The target is bacterial archemetzincin: MRMENPRYAYNDTRCQYNSKLILKHLLDRNFQDSFRLIGVTPVDLYVPILKYVFGLAQIQGKCSIISLHRLYPMFYDQPSNPDLLLARVEKTALHELGHTLGLTHCRDRRCVMYSSTRIEDTDLKQPDFCCTCFELFQWYLKKFLHQSF

The starting design is a 73-residue minibinder: DEDVELAASGDGGSAIYRAPLRRPPSPSRAALRRNGRFAIVELPADPLSSEVERRVRRAAEKVKPVVRRLLRQ

In silico complex, binder last:
Amino acid sequence: MRMENPRYAYNDTRCQYNSKLILKHLLDRNFQDSFRLIGVTPVDLYVPILKYVFGLAQIQGKCSIISLHRLYPMFYDQPSNPDLLLARVEKTALHELGHTLGLTHCRDRRCVMYSSTRIEDTDLKQPDFCCTCFELFQWYLKKFLHQSF
Amino acid sequence: DEDVELAASGDGGSAIYRAPLRRPPSPSRAALRRNGRFAIVELPADPLSSEVERRVRRAAEKVKPVVRRLLRQ
């Protein structure tokens, strides 16, 4: 599914897009037929208290967004590398999805829920939940389904 | 209208903070079974989007079996 450039979220001073405004826009579109929604954008994202973000997600909610902007090897003055980009995309997407399932950040550097403050953190972690995070999201999901039904 | 906790990670740290965002209604059990879909929305479209979409979908496949299993309980 494709949407137009999120110009409504652009901040001229930062030369970046406000990720909360994009997330709100996705929520307002109300993709009713989905359990979870993941936005993917090539533009650079921010939240006010950070210089940039790789993504933003509702904790225990429907919506998340990831940015490709700082996942490209060329952003870091390295040669184009599609396989590296795609590995970074998978880890970043699973990380944000984990947040929507109720997970917060994990202290295990190899868990996909480890907080990536730099791209190297993403490169070093696995595209998998550790056993603790895997069991924890099952608990949250079970609780959600029980309260909903 | 409801404050929702948001998680962000980026340069210099990570943050959990509250923001005034609407929480959508919870889907019914039947709707989850019919539509247990992970929607991927591209903003804006990119010529590499099909490969990116496939990789995002691969991440979702690590969660979908668990969702389906729990819905059957």

The site has three parts. Binder strand 1 lies along target F54 to I59, beside target H95, E96, H99 and H105, with strand 2 alongside. Binder strand 3 pairs with two target strands, M1 to M3 and R36 to V40. Binder helix 2 covers a largely hydrophobic face that includes target A93, L94, L97, F137 and L141, bordered by the acidic E90 and D128.

All structures and binding effects here are computed estimates, untested by experiment. Each design adds mutations to the template, meaning the best binder so far.

With A7Q+V52I, the design is predicted to bind about as well as the start, which remains the template. In strand 1, Q7 keeps alanine's backbone hydrogen bond to target A57 and its contacts with target I59 and H99, and also reaches H105. In helix 2, I52 meets target L68 just as valine does.

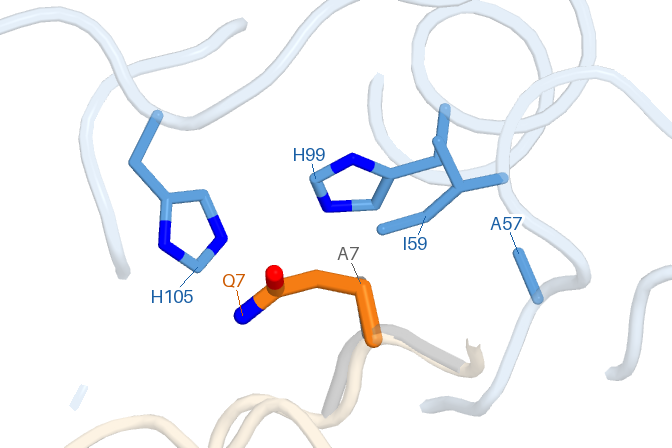
A7Q beside target A57, I59, H99 and H105, with the old side chain gray, the new one orange and target residues blue. Here and below, any dashes link polar atoms that lie close in one sampled model; a bond that most other predictions lack is treated as absent in the text.

E42V+P44N is expected to help and becomes the template. In strand 3, V42 gives up a salt bridge to target R2 but stays paired with target M1 and M3. In the following loop, N44 gains a backbone hydrogen bond to target M3. Proline has no amide hydrogen to donate, so replacing it plausibly extends the strand pairing, though neither mutation is tested alone.

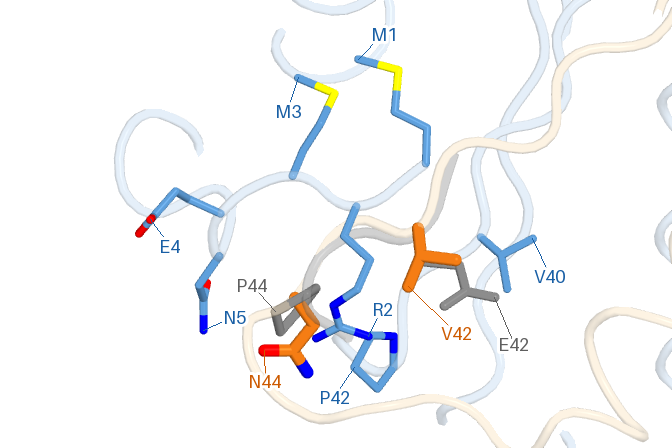
E42V+P44N with target M1 to N5, V40 and P42.

S9D+P47L leaves predicted binding about the same, and the template stands. In strand 1, D9 loses serine's hydrogen bond to target S115 and gains bonds to target H95 and H99, but sits near the like charge of target E96. Loop residue L47 adds a contact with target P42. The gains and the repulsion may cancel.

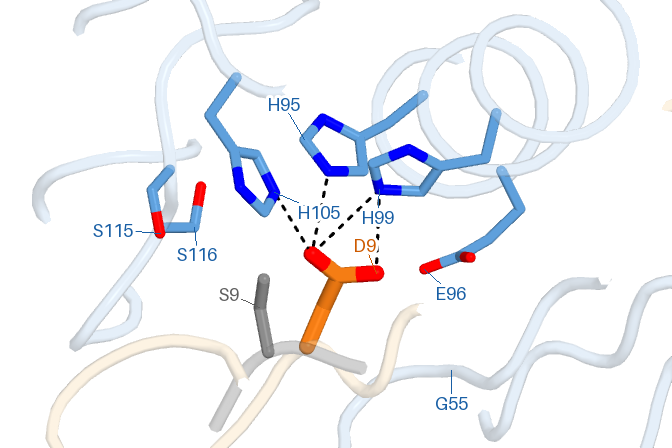
S9D among target H95, E96, H99, H105 and S115.

The design carrying P27L+R29M+K62E is predicted to bind far worse and is dropped. Binder K62, in helix 2, forms salt bridges with target E90 and D128, whereas glutamate puts a negative charge beside both. That reversal is the likeliest cause, although loop residue L27 also loses target F144, and M29 in helix 1 loses target F149.

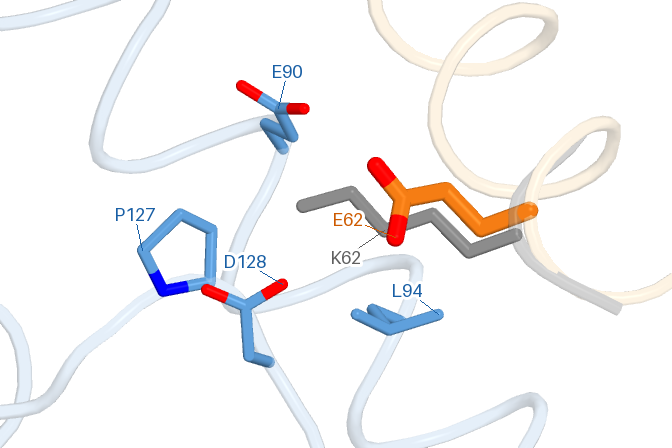
Binder K62E beside target E90, L94, P127 and D128.

E5Q+A59L is expected to hurt, so it is not kept. In strand 1, Q5 holds target I59 as glutamate does. In helix 2, L59 touches target A93 as well as L94, while binder P24 loses its contacts elsewhere. Leucine may be too bulky where the helices meet, but the local contacts do not establish this.

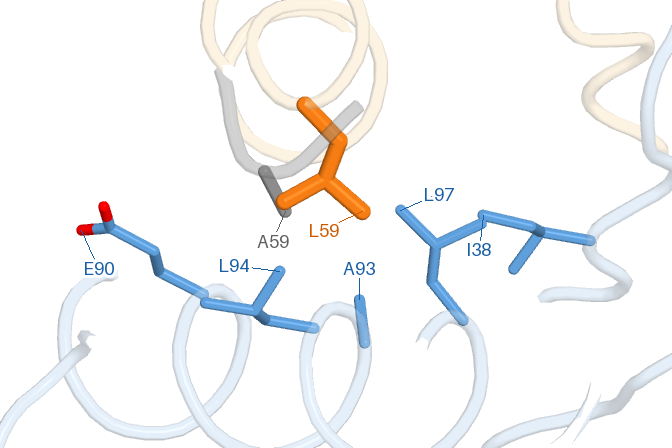
A59L with target I38, E90, A93, L94 and L97.

For E5N+Y17F+R37Y, little change in binding is predicted, and the template stays. N5 preserves the backbone bond to target I59, and F17 in strand 2 touches target L56 in addition to V47. Loop residue Y37 keeps its backbone bond to target F35 and now rests against that residue too. Backbone bonds can often survive quite different side chains.

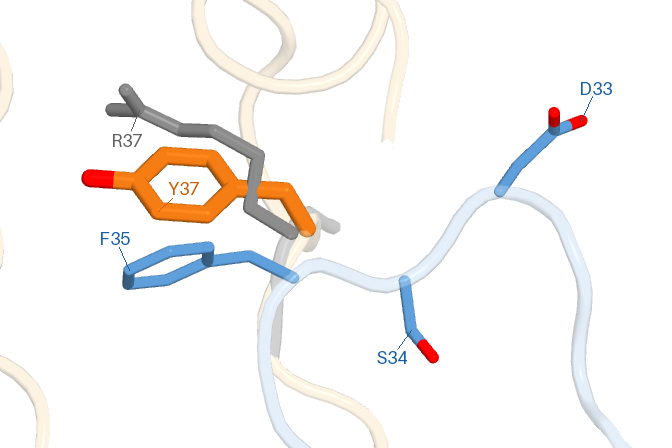
R37Y next to target D33, S34 and F35.

S26L+G36V+L70R is predicted to bind better and is carried forward. Two loop positions that had little contact now meet aromatic residues: binder L26 lies against target F144 and F149, and V36 against target F35. In helix 2, R70 keeps target L141 but loses K142 and L145. The added hydrophobic contact in the loops may explain the gain, though the three effects cannot be separated here.

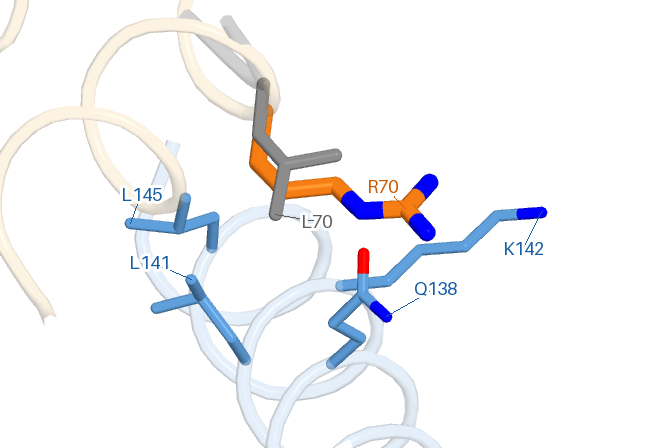
L70R with target Q138, L141, K142 and L145.

L26D+V42T is expected neither to help nor to hurt, and is set aside. Binder D26 exchanges the contacts with target F144 and F149 for a salt bridge to target R36, while T42 adds a hydrogen bond to the backbone of target M1. Position 26 therefore seems able to use either a hydrophobic or a charged partner.

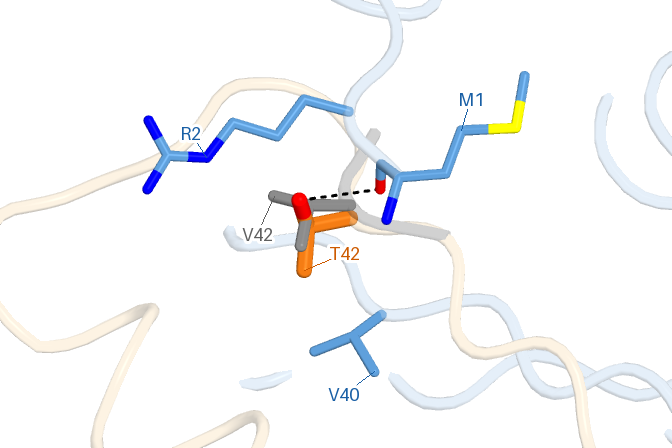
V42T beside target M1, R2 and V40.

With A7L+A59V, the binder is predicted to bind worse, and the template is retained. L7 shifts to target H105 and loses the backbone bond to target A57, and binder E5 comes away from target I59. V59 adds a contact with target E90. Loosened pairing of strand 1 is a plausible cause, as is the branched side chain under helix 2.

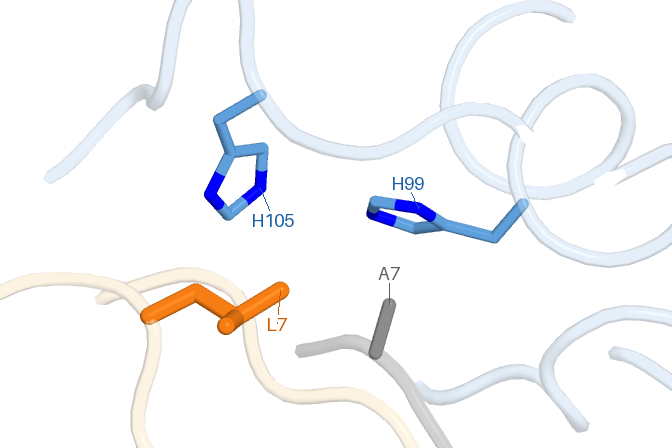
A7L near target H99 and H105, with the old binder laid onto the new pose.

F38W+L71F is expected to hurt greatly and is discarded. In strand 3, W38 touches the same target residues as phenylalanine: F35, R36 and L97. At the end of helix 2, F71 loses leucine's contact with target L145, and binder V66 loses target F134. The larger rings may disturb how this helix sits on the target.

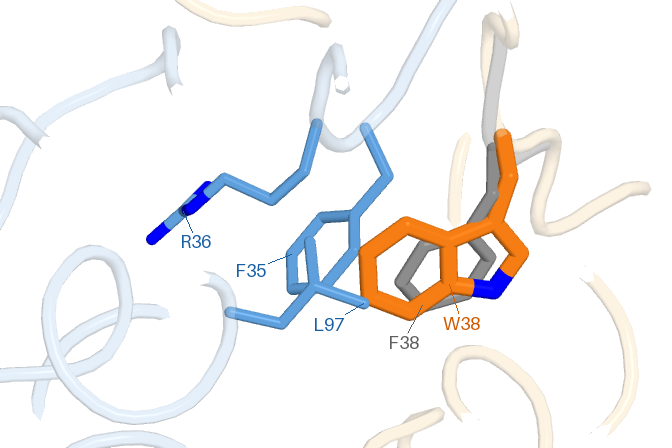
F38W against target F35, R36 and L97.

The A7T+V42R design is predicted to bind much like the template and does not replace it. T7 reproduces alanine's contacts with target A57, I59 and H99. R42 keeps the backbone pairing and lies against target R2 despite their shared charge, which suggests that position 42 works mainly through its backbone.

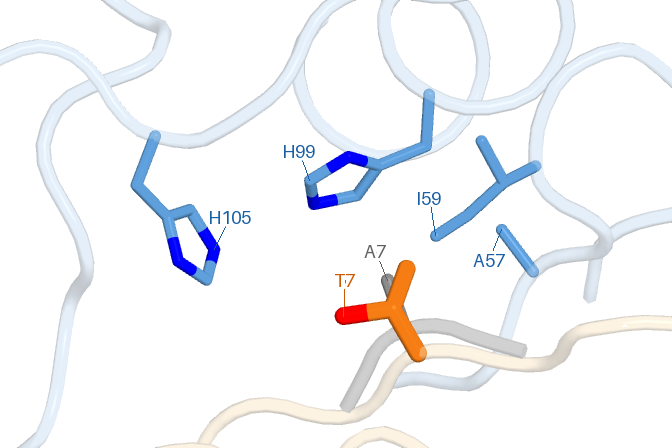
A7T with target A57, I59, H99 and H105.

A8N+V63W+R69Q is predicted to bind worse and is left behind. In strand 1, N8 moves from target V47 to S115, and binder E5 loses its pairing with target I59. In helix 2, W63 reaches further, to target F35, L97 and G98, while Q69 loses arginine's hydrogen bond to target Q138. Tryptophan's extra contacts either fail to offset these losses or reflect crowding.

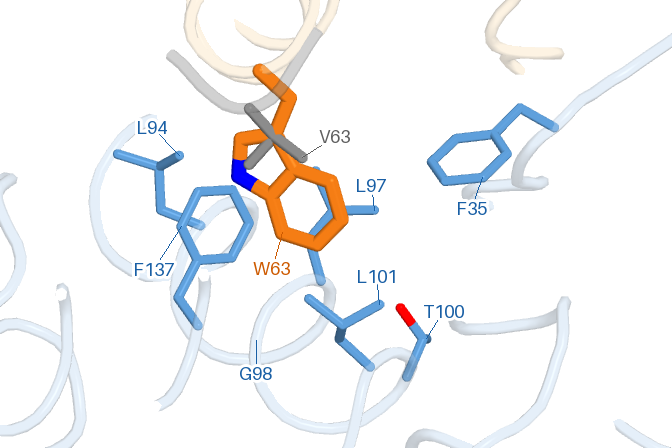
V63W among target F35, L97, G98, L101 and F137.

No clear effect on binding is expected from S9D+R70L, so the template holds. D9 again bonds to target H95, H99 and H105 while lying close to E96. L70 touches target Q138 as well as L141. Since restoring leucine seems to cost little, the earlier gain from S26L+G36V+L70R probably owes more to the loop mutations.

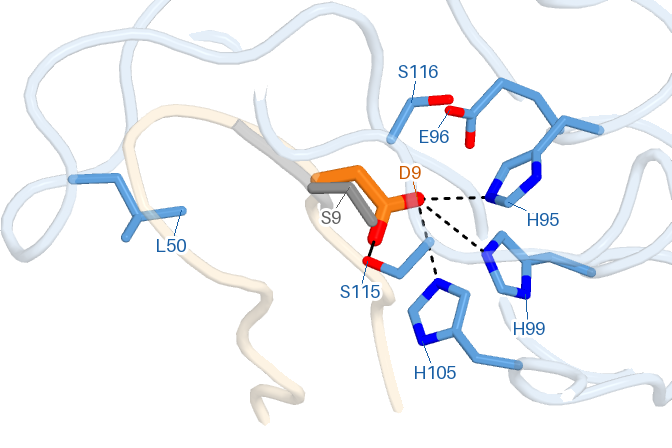
S9D beside target H95, E96, H99, H105 and S115.

L26V+R29N+V67A is expected to hurt badly and is not adopted. Binder V26 no longer reaches target F144 or F149, and N29 trades target F149 for S148 and a bond to the backbone of L145. In helix 2, A67 loses target F35 and L141. All three withdraw from one hydrophobic region, which may account for the size of the drop.

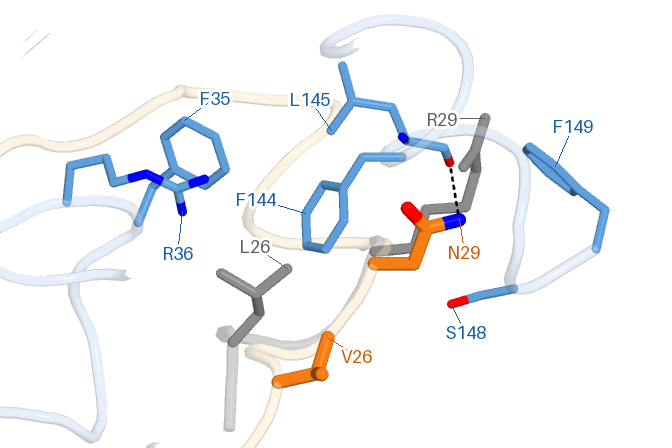
Binder L26V+R29N with target F35, R36, F144, L145, S148 and F149.

With A8E+R37Q+V66S, the design is predicted to bind much worse, and the template is unchanged. E8 leaves target V47 for T117, Q37 loses a salt bridge to target D33, and S66 in helix 2 gives up target F134, F137 and Q138. The binder also shifts, and its E5 unpairs from target I59. Polar side chains at 8 and 66 probably suit these hydrophobic surfaces poorly.

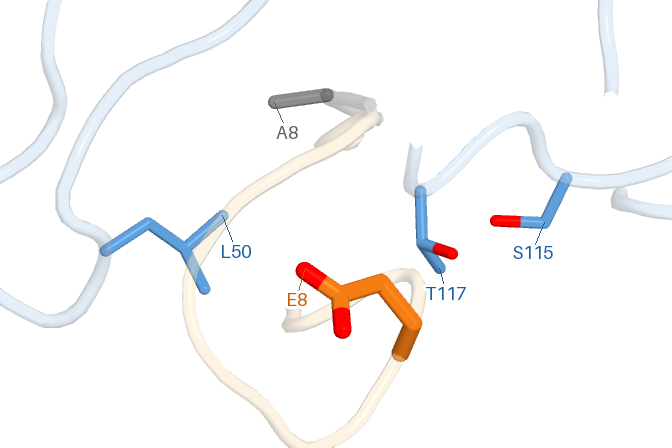
A8E near target L50, S115 and T117, with the old binder superimposed on the new pose.

P27L+V42W+A59W is predicted to bind far worse and is dropped. Binder L27 moves from target D33 and S34 to F35, and W42 adds contacts with target R2 and V40. W59 exchanges target A93 for F129, while binder V52 and V56 lose target L68 and I38, respectively. One reading is that the added bulk displaces helix 2.

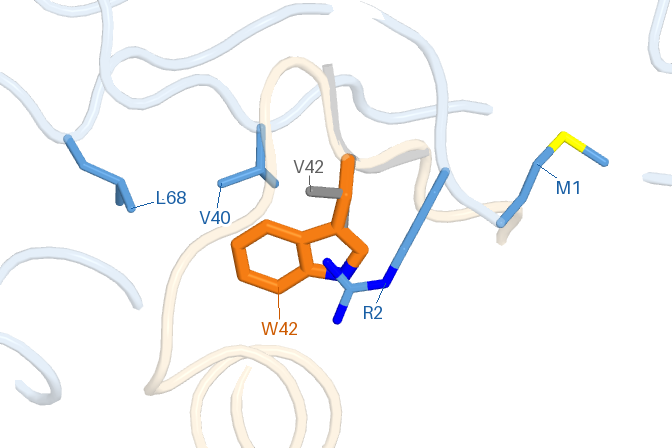
V42W with target M1, R2, V40 and L68.

R22P+P24A+P47L is expected to help, and this design becomes the template. In the loop after strand 2, P22 gives up arginine's salt bridge to target D28 and rests on target K24 and L27. A24 moves from target L27 to target K62, which also gains a hydrogen bond from the backbone of binder P25. L47 touches target P42, as it does in the neutral S9D+P47L design. Relocating the proline may therefore be what matters, by giving the loop a better-fitting shape.

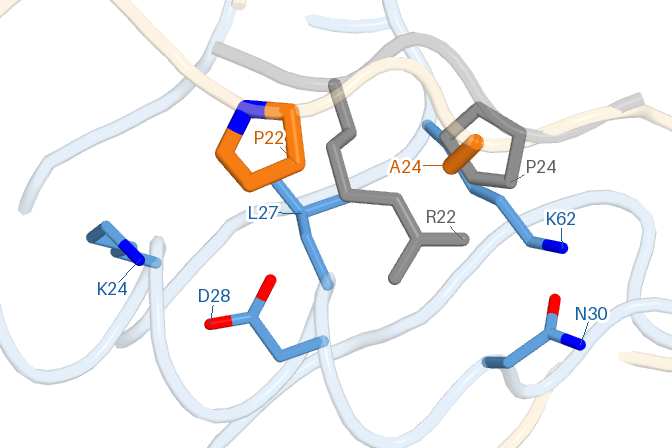
R22P+P24A beside target K24, L27, D28, N30 and K62.

D1F+L21V+F38Y is predicted to bind worse and is not kept. At the binder's N terminus, F1 finds no lasting partner. In strand 2, the shorter V21 retains target L27 but loses K20, K24 and Q58. Y38 keeps phenylalanine's contacts. The reduced reach at 21 is the most visible explanation, though placing a hydroxyl near target L97 could also carry a cost.

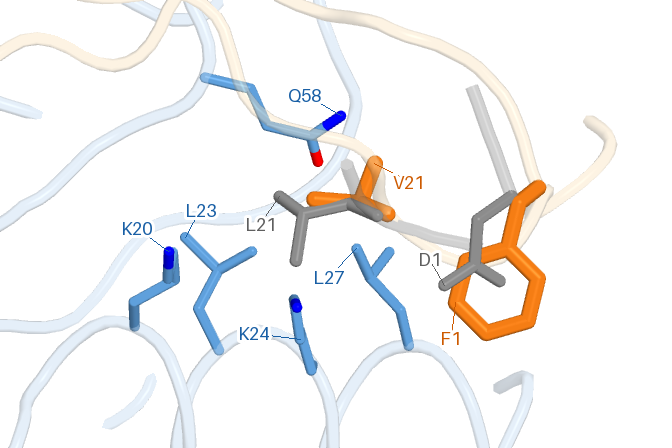
D1F+L21V with target K20, L23, K24, L27 and Q58.

G10V+V41T+A59M is expected to hurt severely, leaving the template in place. Loop residue V10 settles on target L50 and Y52, but neighboring binder S9 loses its hydrogen bonds to target H105 and S115. In strand 3, T41 keeps its backbone bonds yet loses target M1, F31 and L37, consistent with a hydroxyl being unwelcome in a hydrophobic pocket. M59 extends to target E90 and L97. Any of the three could contribute.

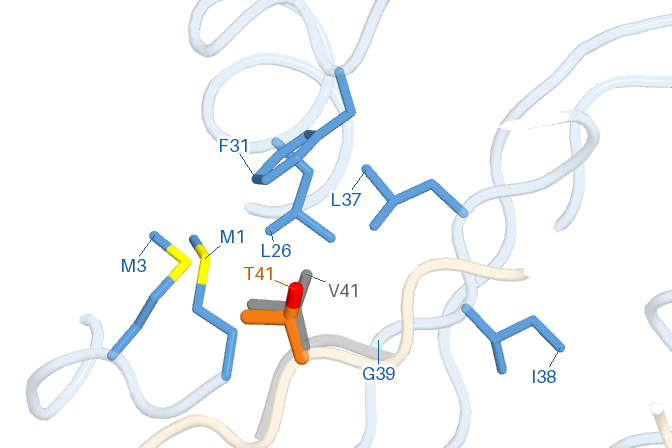
V41T among target M1, M3, L26, F31, L37 and I38.

The best design overall combines E42V+P44N, S26L+G36V+L70R and R22P+P24A+P47L. It is predicted to bind far better than the start, with a confidently modeled interface.

Its sequence is: DEDVELAASGDGGSAIYRAPLPRAPLPSRAALRRNVRFAIVVLNADLLSSEVERRVRRAAEKVKPVVRRRLRQ

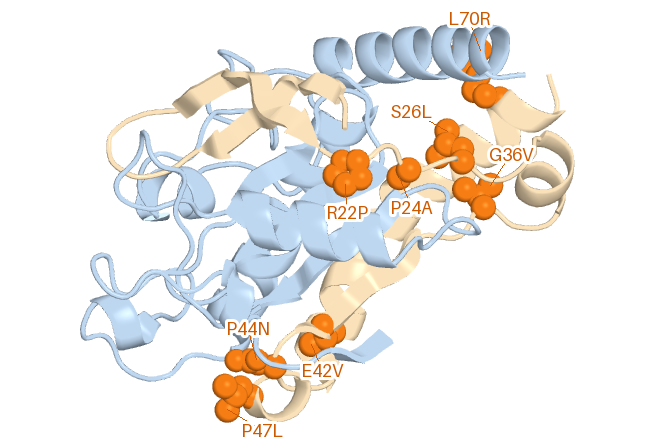
The final complex, with the target pale blue, the binder pale orange and side chains that differ from the start as orange spheres.

Against this target, the predictions favor a binder that keeps its backbone pairing in strands 1 and 3. Binder positions 5 and 42 accept several side chains, and asparagine at 44 extends the pairing. Position 7 accepts alanine, threonine or glutamine, whereas designs with leucine there, or with asparagine or glutamate replacing A8, partly unpair strand 1. The favored hydrophobic residues on the binder's strands are L21, F38 and V41, and its loops fare best with P22, A24, V36 and either leucine or aspartate at 26.

Along helix 2, the predictions favor a small alanine at 59, a positive lysine at 62 facing target E90 and D128, valines at 63, 66 and 67, and leucine at 71. Every design that enlarges A59 is predicted to bind worse, although, as throughout, accompanying mutations make the attribution an inference. The changes to avoid are reversing the charge at 62, adding bulk at 38, 59, 63 or 71, and making the side chains at 21, 41, 66 or 67 smaller or more polar.